# Nanobody variants against the TipAS antibiotic-recognition domain

The target was a TipAS antibiotic-recognition domain-containing protein from Streptomyces.

Target sequence: MSTTGGCRFAELMVAGTPVDDGAVQAEVDVHYQGVCRFWPPNAAAYKGLGRTYVDDPQFRVNFDRIAEGLAVYQRDAMVVYADARLD

Starting nanobody, numbered sequentially along the chain: QVQLQESGGGLVQAGGSLRLSCAASGTGFSLLITGWYRQAPGKERELVAGINFFGNTEYADSVKSRFTISRDNAKNTVYLQMNSLKPEDTAVYYCAADNFFFPGSEYWGQGTQVTVSS

Structure prediction before any mutation:
């Protein structure tokens, strides 16, 4: 049922898991490594990507059709990751 | 489901040029992140060039200024223009893509051989 990264994030969000939880941050790391296979963002760029997921309607719909609020949840999780792990 | 098909490979003399194409079919993916990898005999597959949905590009140091990645979103096609080819560019070139929102669905083409003779 929940075989995609979006489904995994949605399950964590619905369960009320804080964005700084280790399970959430592990899913962010999977996302980051996937992006890095083509374009390795620094901290500012990764945060900017997260902002685009929320602010651009064509991006936001891809998240929020899975679960309402998912784009915001994932953006917030990416900020925590970038601050902790990226330069 | 996404399928990737490379074309444009072949045999070329050193100093020559080739343009590789990678057409995506069966897709609703308007926002793929895409790139080209290559694998020479006995070596690991390496990123040659990548392009994200913003149009930002990344290149391996060994190909900077000689290779250019580009995309045509209307045709769901990614190109690699390879100029000033060297024998060390000889490899199988693979088109690669992933869903940018939910990575892990790794799509790979079958590869196209590029052979650069001296």

All complexes described here were modeled, and the binding outcomes are predictions drawn from them, not measurements.

1. Changing G to D at position 28, in CDR1, put the variant ahead of the starting design in predicted binding. The starting nanobody had no reliable pose, and its new D28 made no consistent contact with the target, so the contacts did not explain the gain. This variant became the reference, the best design so far and the basis for further edits.

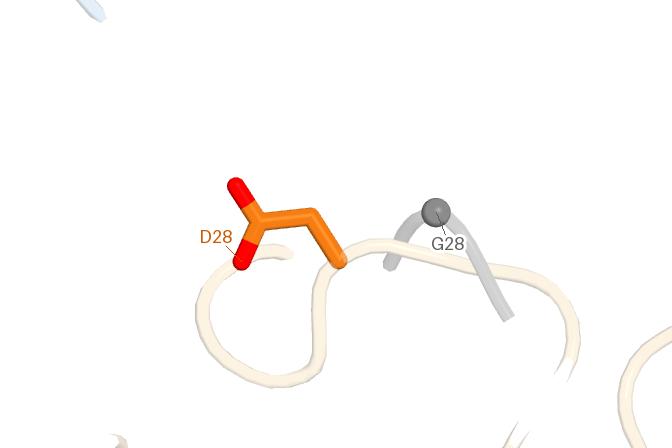
G to D at position 28, with the old side chain gray and the new one orange; target residues, blue in close-ups, are too distant to be drawn here. Throughout, dashed lines are the polar contacts of just the one model drawn; the text counts only contacts that most of the models share.

2. The modeled interaction suffered with F to L at position 101, in CDR3. F101 had rested against target Y53, F59, N62 and F63, with a backbone hydrogen bond to target H31. The leucine variant could not be placed with confidence, suggesting that the loop, as it then stood, relied on the ring to fill this largely aromatic site.

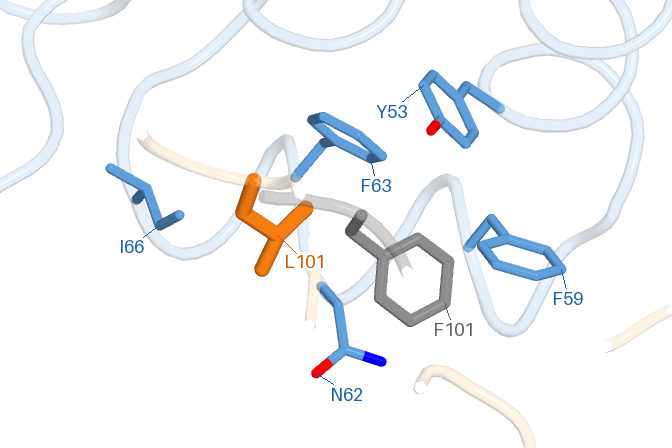
F to L at position 101, with target Y53, F59, N62, F63 and I66.

3. With D to N at position 98, in CDR3, predicted binding was diminished. D98 had formed a salt bridge with target R37 and touched target F38, whereas the variant had no dependable pose. Asparagine keeps the shape but drops the charge, so it probably gave up the salt bridge with nothing in return.

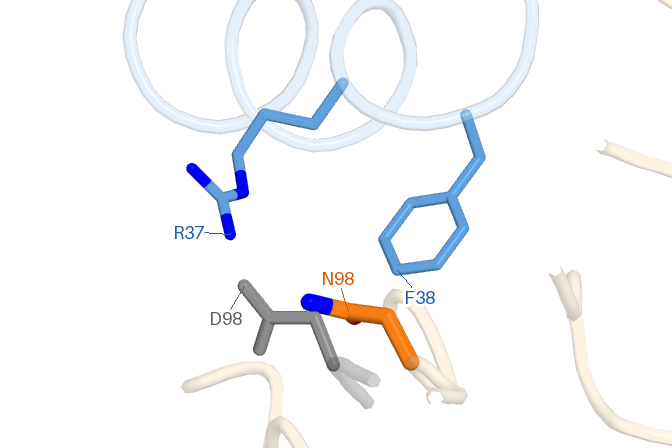
D to N at position 98, with target R37 and F38.

4. N to L at position 52, in CDR2, yielded a binder predicted to be tighter. Both side chains lay against target W39, but a nonpolar leucine is plausibly a better partner for an indole ring than an amide that prefers water. The edit was carried forward.

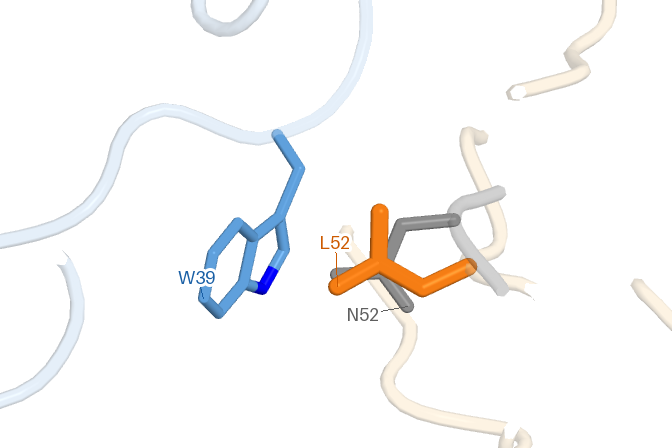
N to L at position 52, beside target W39.

5. When F to R at position 102 was applied in CDR3, computed binding went down sharply. F102 had nestled among target G5, G6, F63, I66 and Q74, and with arginine no convincing pose emerged. A charged group was probably hard to accommodate on this uncharged, partly hydrophobic surface.

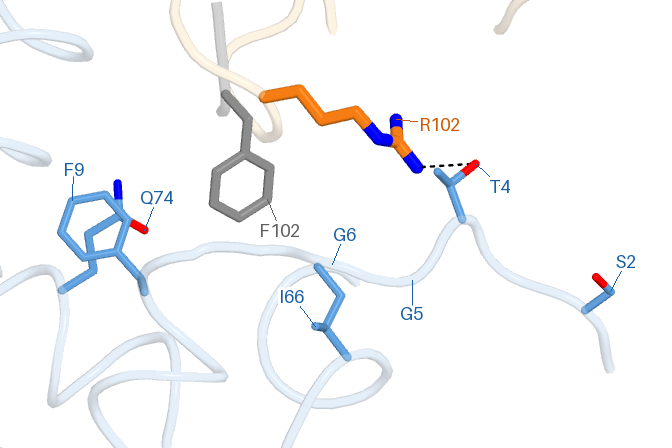
F to R at position 102, with target residues including G5, G6, I66 and Q74.

6. The prediction for F to M at position 102 placed it far below the reference. The phenylalanine's contacts, including those with target F63 and I66, again gave way to an uncertain pose. Since methionine is nonpolar but flexible, the site seemed to need the ring's flat, rigid shape as well as its hydrophobicity.

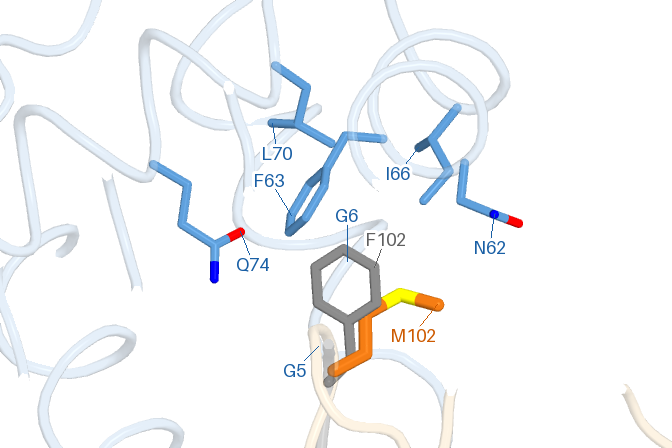
F to M at position 102, with target residues including G5, G6, F63 and I66.

7. P to S at position 103, in CDR3, came out far behind the reference in predicted binding. P103 had sat against H31 and G34 on a target helix, and the serine variant found no well-defined placement. Proline likely supplied both a compact nonpolar surface and a restraint on the loop's backbone.

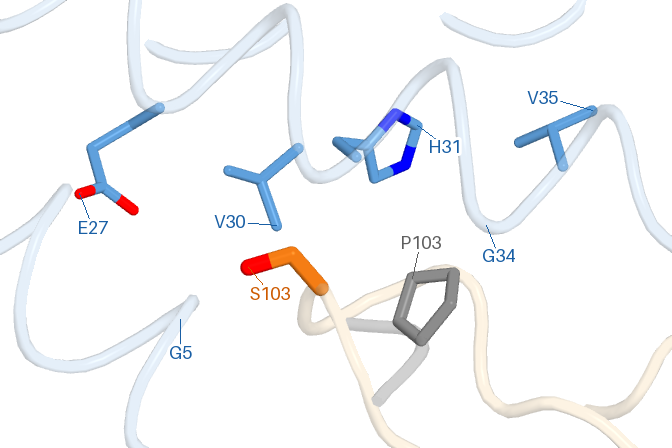
P to S at position 103, with target residues including V30, H31 and G34.

8. The modeled interaction suffered badly with D to L at position 98. The aspartate had paired with target R37 and contacted target F38, while the leucine variant lacked a trustworthy pose. In this otherwise unchanged loop, extra nonpolar surface apparently did not make up for the lost charge.

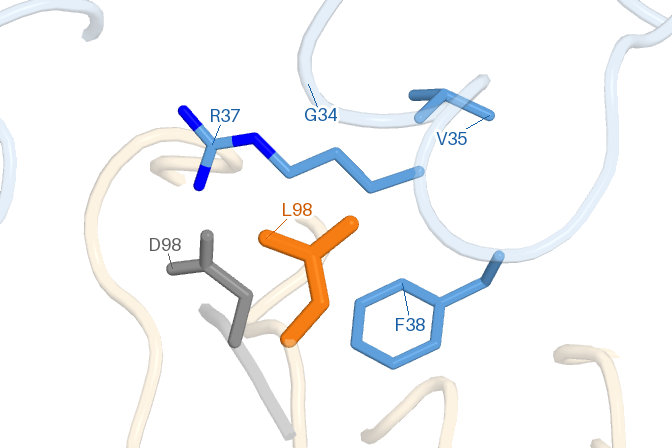
D to L at position 98, with target G34, V35, R37 and F38.

9. With E to N at position 58, in CDR2, predicted binding was enhanced. N58 kept the glutamate's contacts with target W39 and P40 and added a hydrogen bond to the backbone of target F38. The shorter, neutral side chain can donate as well as accept hydrogen bonds, which probably suited that stretch of backbone. This variant became the reference.

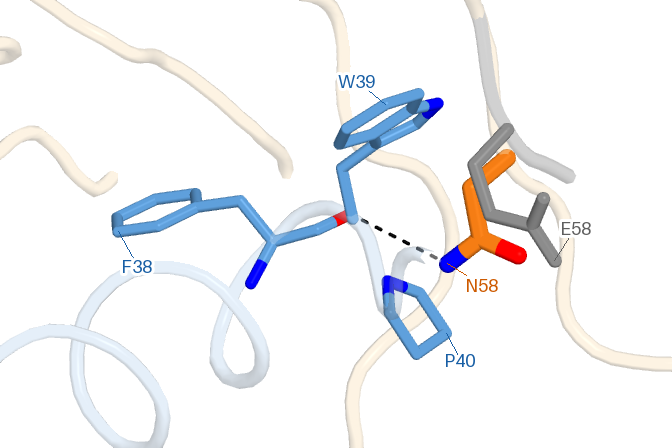
E to N at position 58, with target F38, W39 and P40.

10. F to N at position 100 together with S to V at position 105, both in CDR3, yielded a binder predicted to be looser. N100 retained a backbone hydrogen bond to target Y53 but lost the ring's packing against target L49, Y53 and F59. V105 made no lasting contact where the serine had hydrogen-bonded to target S2, and binder N99 lost its bond to the backbone of that residue. Either edit could have been responsible.

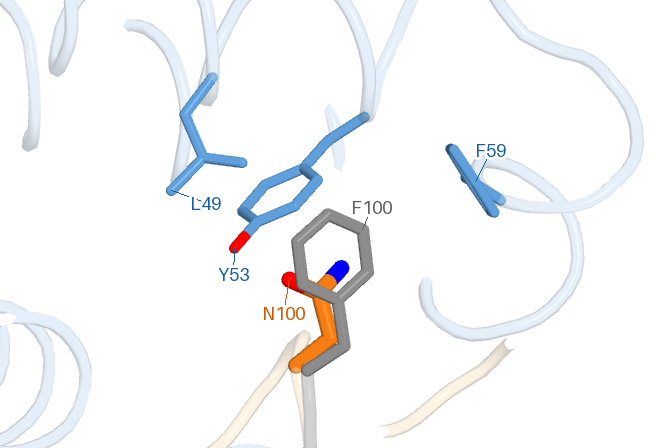
F to N at position 100, with target L49, Y53 and F59.

11. When F to R at position 102 was applied again, now with N58 in the binder, computed binding fell steeply. The phenylalanine had contacted target G5, G6, F63 and I66, but arginine only grazed the two glycines. The pose shifted, and binder F54 left target F59. New contacts from binder L31 and F53 apparently could not replace the lost hydrophobic packing.

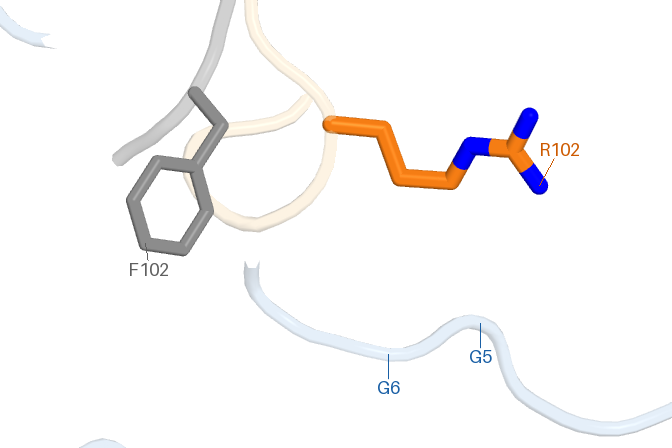
F to R at position 102, with the old binder laid onto the new pose beside target G5 and G6.

12. The prediction for N to S at position 56, in CDR2, placed it about level with the reference. Both residues touched target W39, suggesting that either small polar side chain would serve. The reference kept N56.

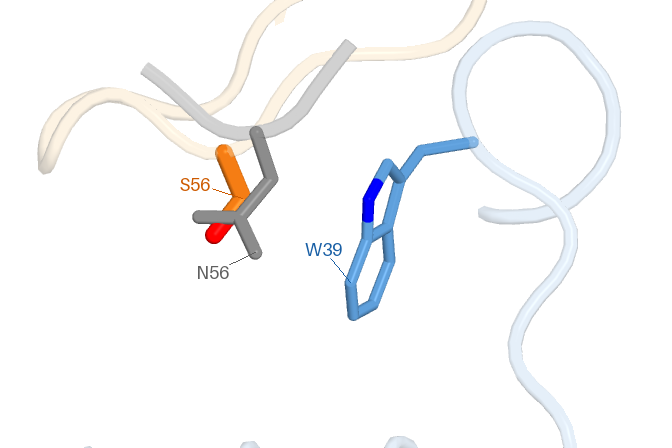
N to S at position 56, beside target W39.

13. Tested on the current reference, P to S at position 103 again came out far behind in predicted binding. Serine touched target V30 in place of the proline's partners, H31 and G34. Binder L31 moved from target M1 to Q58 and F59, while binder F54 lost target F59. Such scattered changes fit the idea that proline helped set the loop's shape.

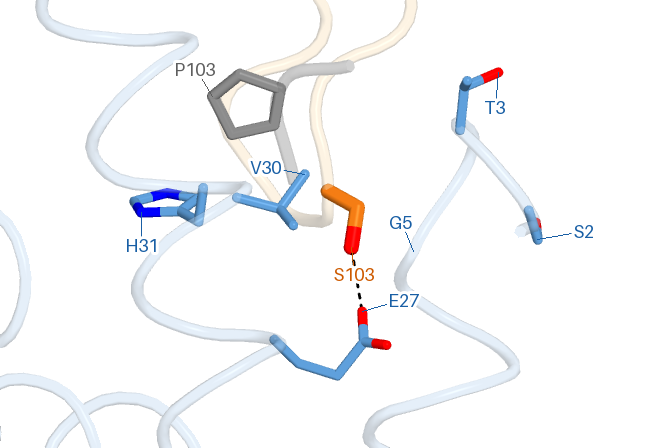
P to S at position 103, with the old binder laid onto the new pose near target residues including V30 and H31.

14. The modeled interaction suffered with P to V at position 103, though less than with serine. Valine preserved the contacts with target H31 and G34, but binder N99 lost its hold on target M1 and S2, even as binder S30 gained a hydrogen bond to target Q58. Valine may have reproduced the proline's nonpolar surface without its backbone restraint.

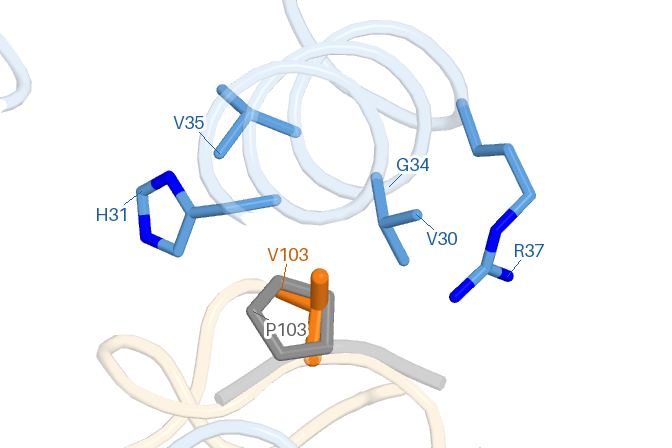
P to V at position 103, with target V30, H31, G34, V35 and R37.

15. With N to Y at position 58 and P to Q at position 103, predicted binding was diminished. Binder Y58 still lay against target W39 and P40 but lacked the hydrogen bond to the backbone of target F38. In a shifted pose, binder Q103 left target H31 and G34 to contact target G5 and bond to its backbone. Both edits removed an interaction, and their costs could not be separated.

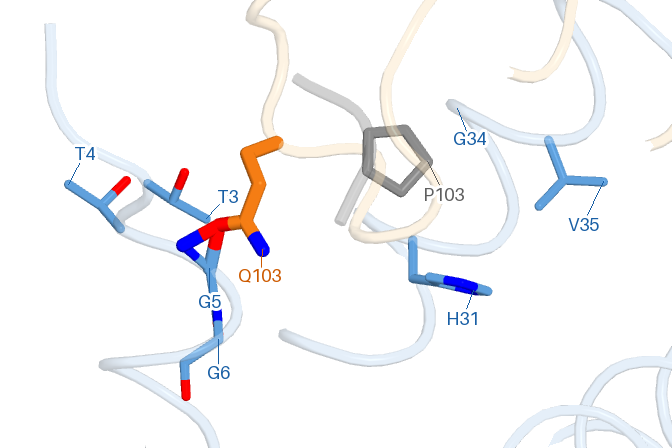
P to Q at position 103, with target residues including G5, H31 and G34.

16. D to L at position 98 combined with F to L at position 100 yielded a binder predicted to be tighter. L98 exchanged the salt bridge to target R37 for packing against target G34 and V35, while keeping F38. L100 touched only target Y53, giving up L49, F59 and the backbone hydrogen bond. The pose moved, bringing binder L31 onto target Q58 and F59 and binder Y37 onto target F38. L98 alone had been very unfavorable in an earlier reference, so the smaller residue at 100 may have let it settle against the helix, although L100 was never tried alone. Both edits were carried forward.

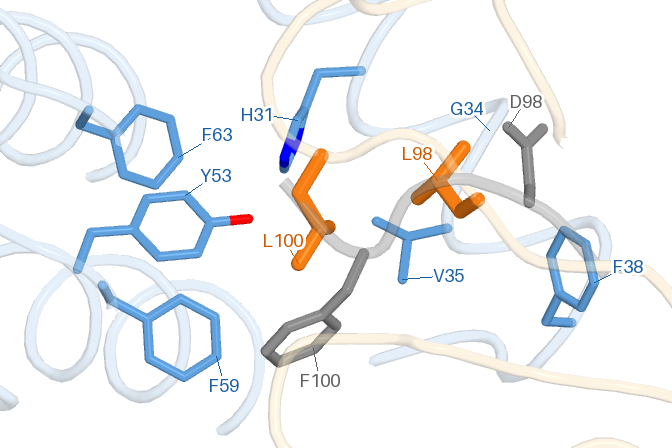
D to L at position 98 and F to L at position 100, with target residues including G34, V35, F38 and Y53.

17. When F to L at position 101 was applied to this new reference, computed binding went up. F101 had by now been touching only target N62 and F63, and leucine kept both and added I66. Binder D28 gained hydrogen bonds to target Q58 and N62, while binder L31 and Y37 lost their newly acquired packing. The same edit had been unfavorable in variant 2, so the repositioned loop probably now suited a branched side chain better than a ring. This variant became the reference.

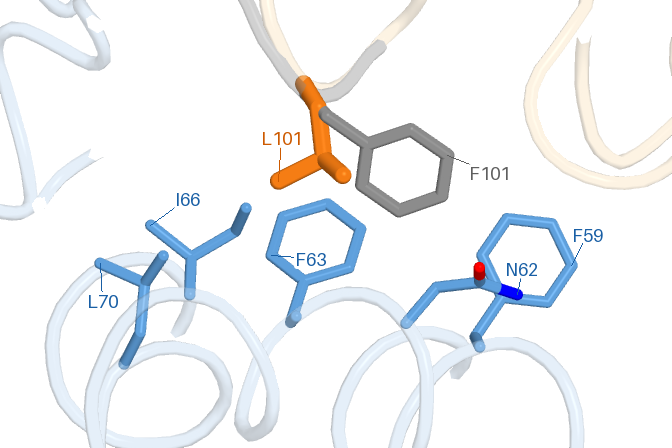
F to L at position 101, with target F59, N62, F63, I66 and L70.

18. The prediction for G to S at position 35, in CDR1, placed it far below the reference. Glycine had only brushed target F38, and serine made fuller contact, but binder S30 and F54 both lost target F59. The absence of a side chain had probably left room for the F38 ring, so even a small addition disturbed the fit.

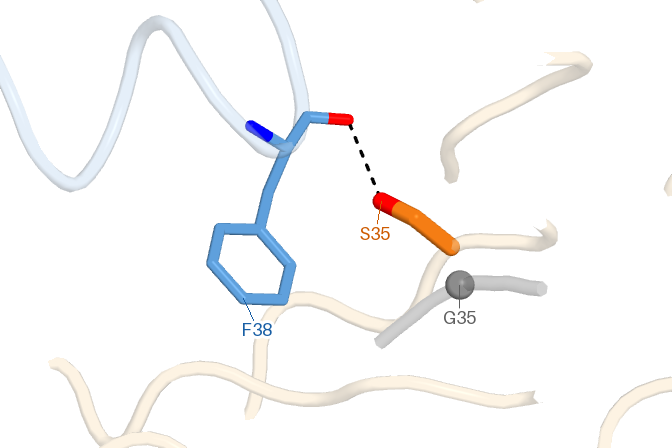
G to S at position 35, beside target F38.

19. A to M at position 96, at the base of CDR3, came out far behind the reference in predicted binding. Both residues contacted target F38, but contacts elsewhere were reshuffled: binder S30 traded target F59 for a hydrogen bond to Q58, and binder F54 lost target D56. The longer methionine likely crowded the space that received target F38.

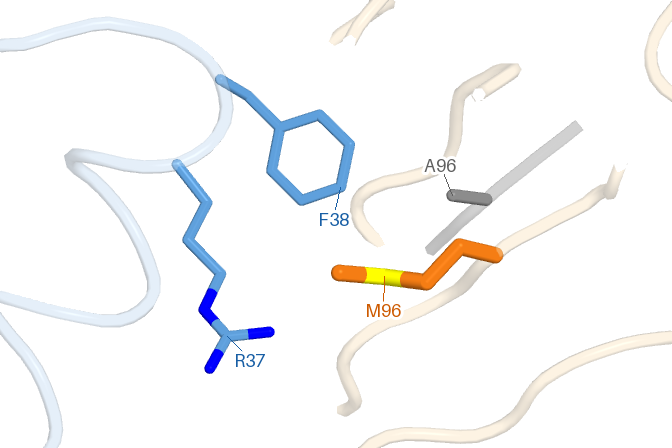
A to M at position 96, with target R37 and F38.

The best design was variant 17, which had a confidently modeled interface and was predicted to bind far better than the start. It carried G to D at position 28, N to L at 52, E to N at 58, D to L at 98, and F to L at both 100 and 101.

Final nanobody: QVQLQESGGGLVQAGGSLRLSCAASGTDFSLLITGWYRQAPGKERELVAGILFFGNTNYADSVKSRFTISRDNAKNTVYLQMNSLKPEDTAVYYCAALNLLFPGSEYWGQGTQVTVSS

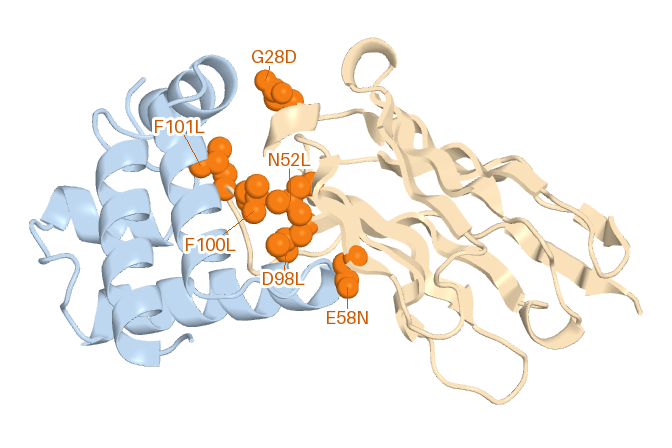
The whole final complex, with the target pale blue, the binder pale orange and the side chains that differ from the start as orange spheres.

The predictions favored a binder that surrounded target F38 and W39 with nonpolar surface while leaving room for their rings. Binder I33, L47, A96 and L98 lay around target F38, where the small residues at binder positions 35 and 96 did much better than larger ones. Near target W39, the preferred binder residues were leucine at 52 and a hydrogen-bonding asparagine at 58, with either asparagine or serine at 56. Polar contacts completed the final model, with binder D28 bonding to target Q58 and N62, and binder E106 forming a salt bridge with target R37.

In the binder's CDR3, the predictions favored an aromatic F102, a rigid P103 and leucines at 98, 100 and 101. Those leucines are best treated as a set, since L98 and L101 were each unfavorable when introduced alone into the original loop. The changes to avoid were added bulk at 35 or 96, a charged or flexible side chain at 102, replacement of the proline at 103, and removal of the charge at 98 without nonpolar packing to compensate.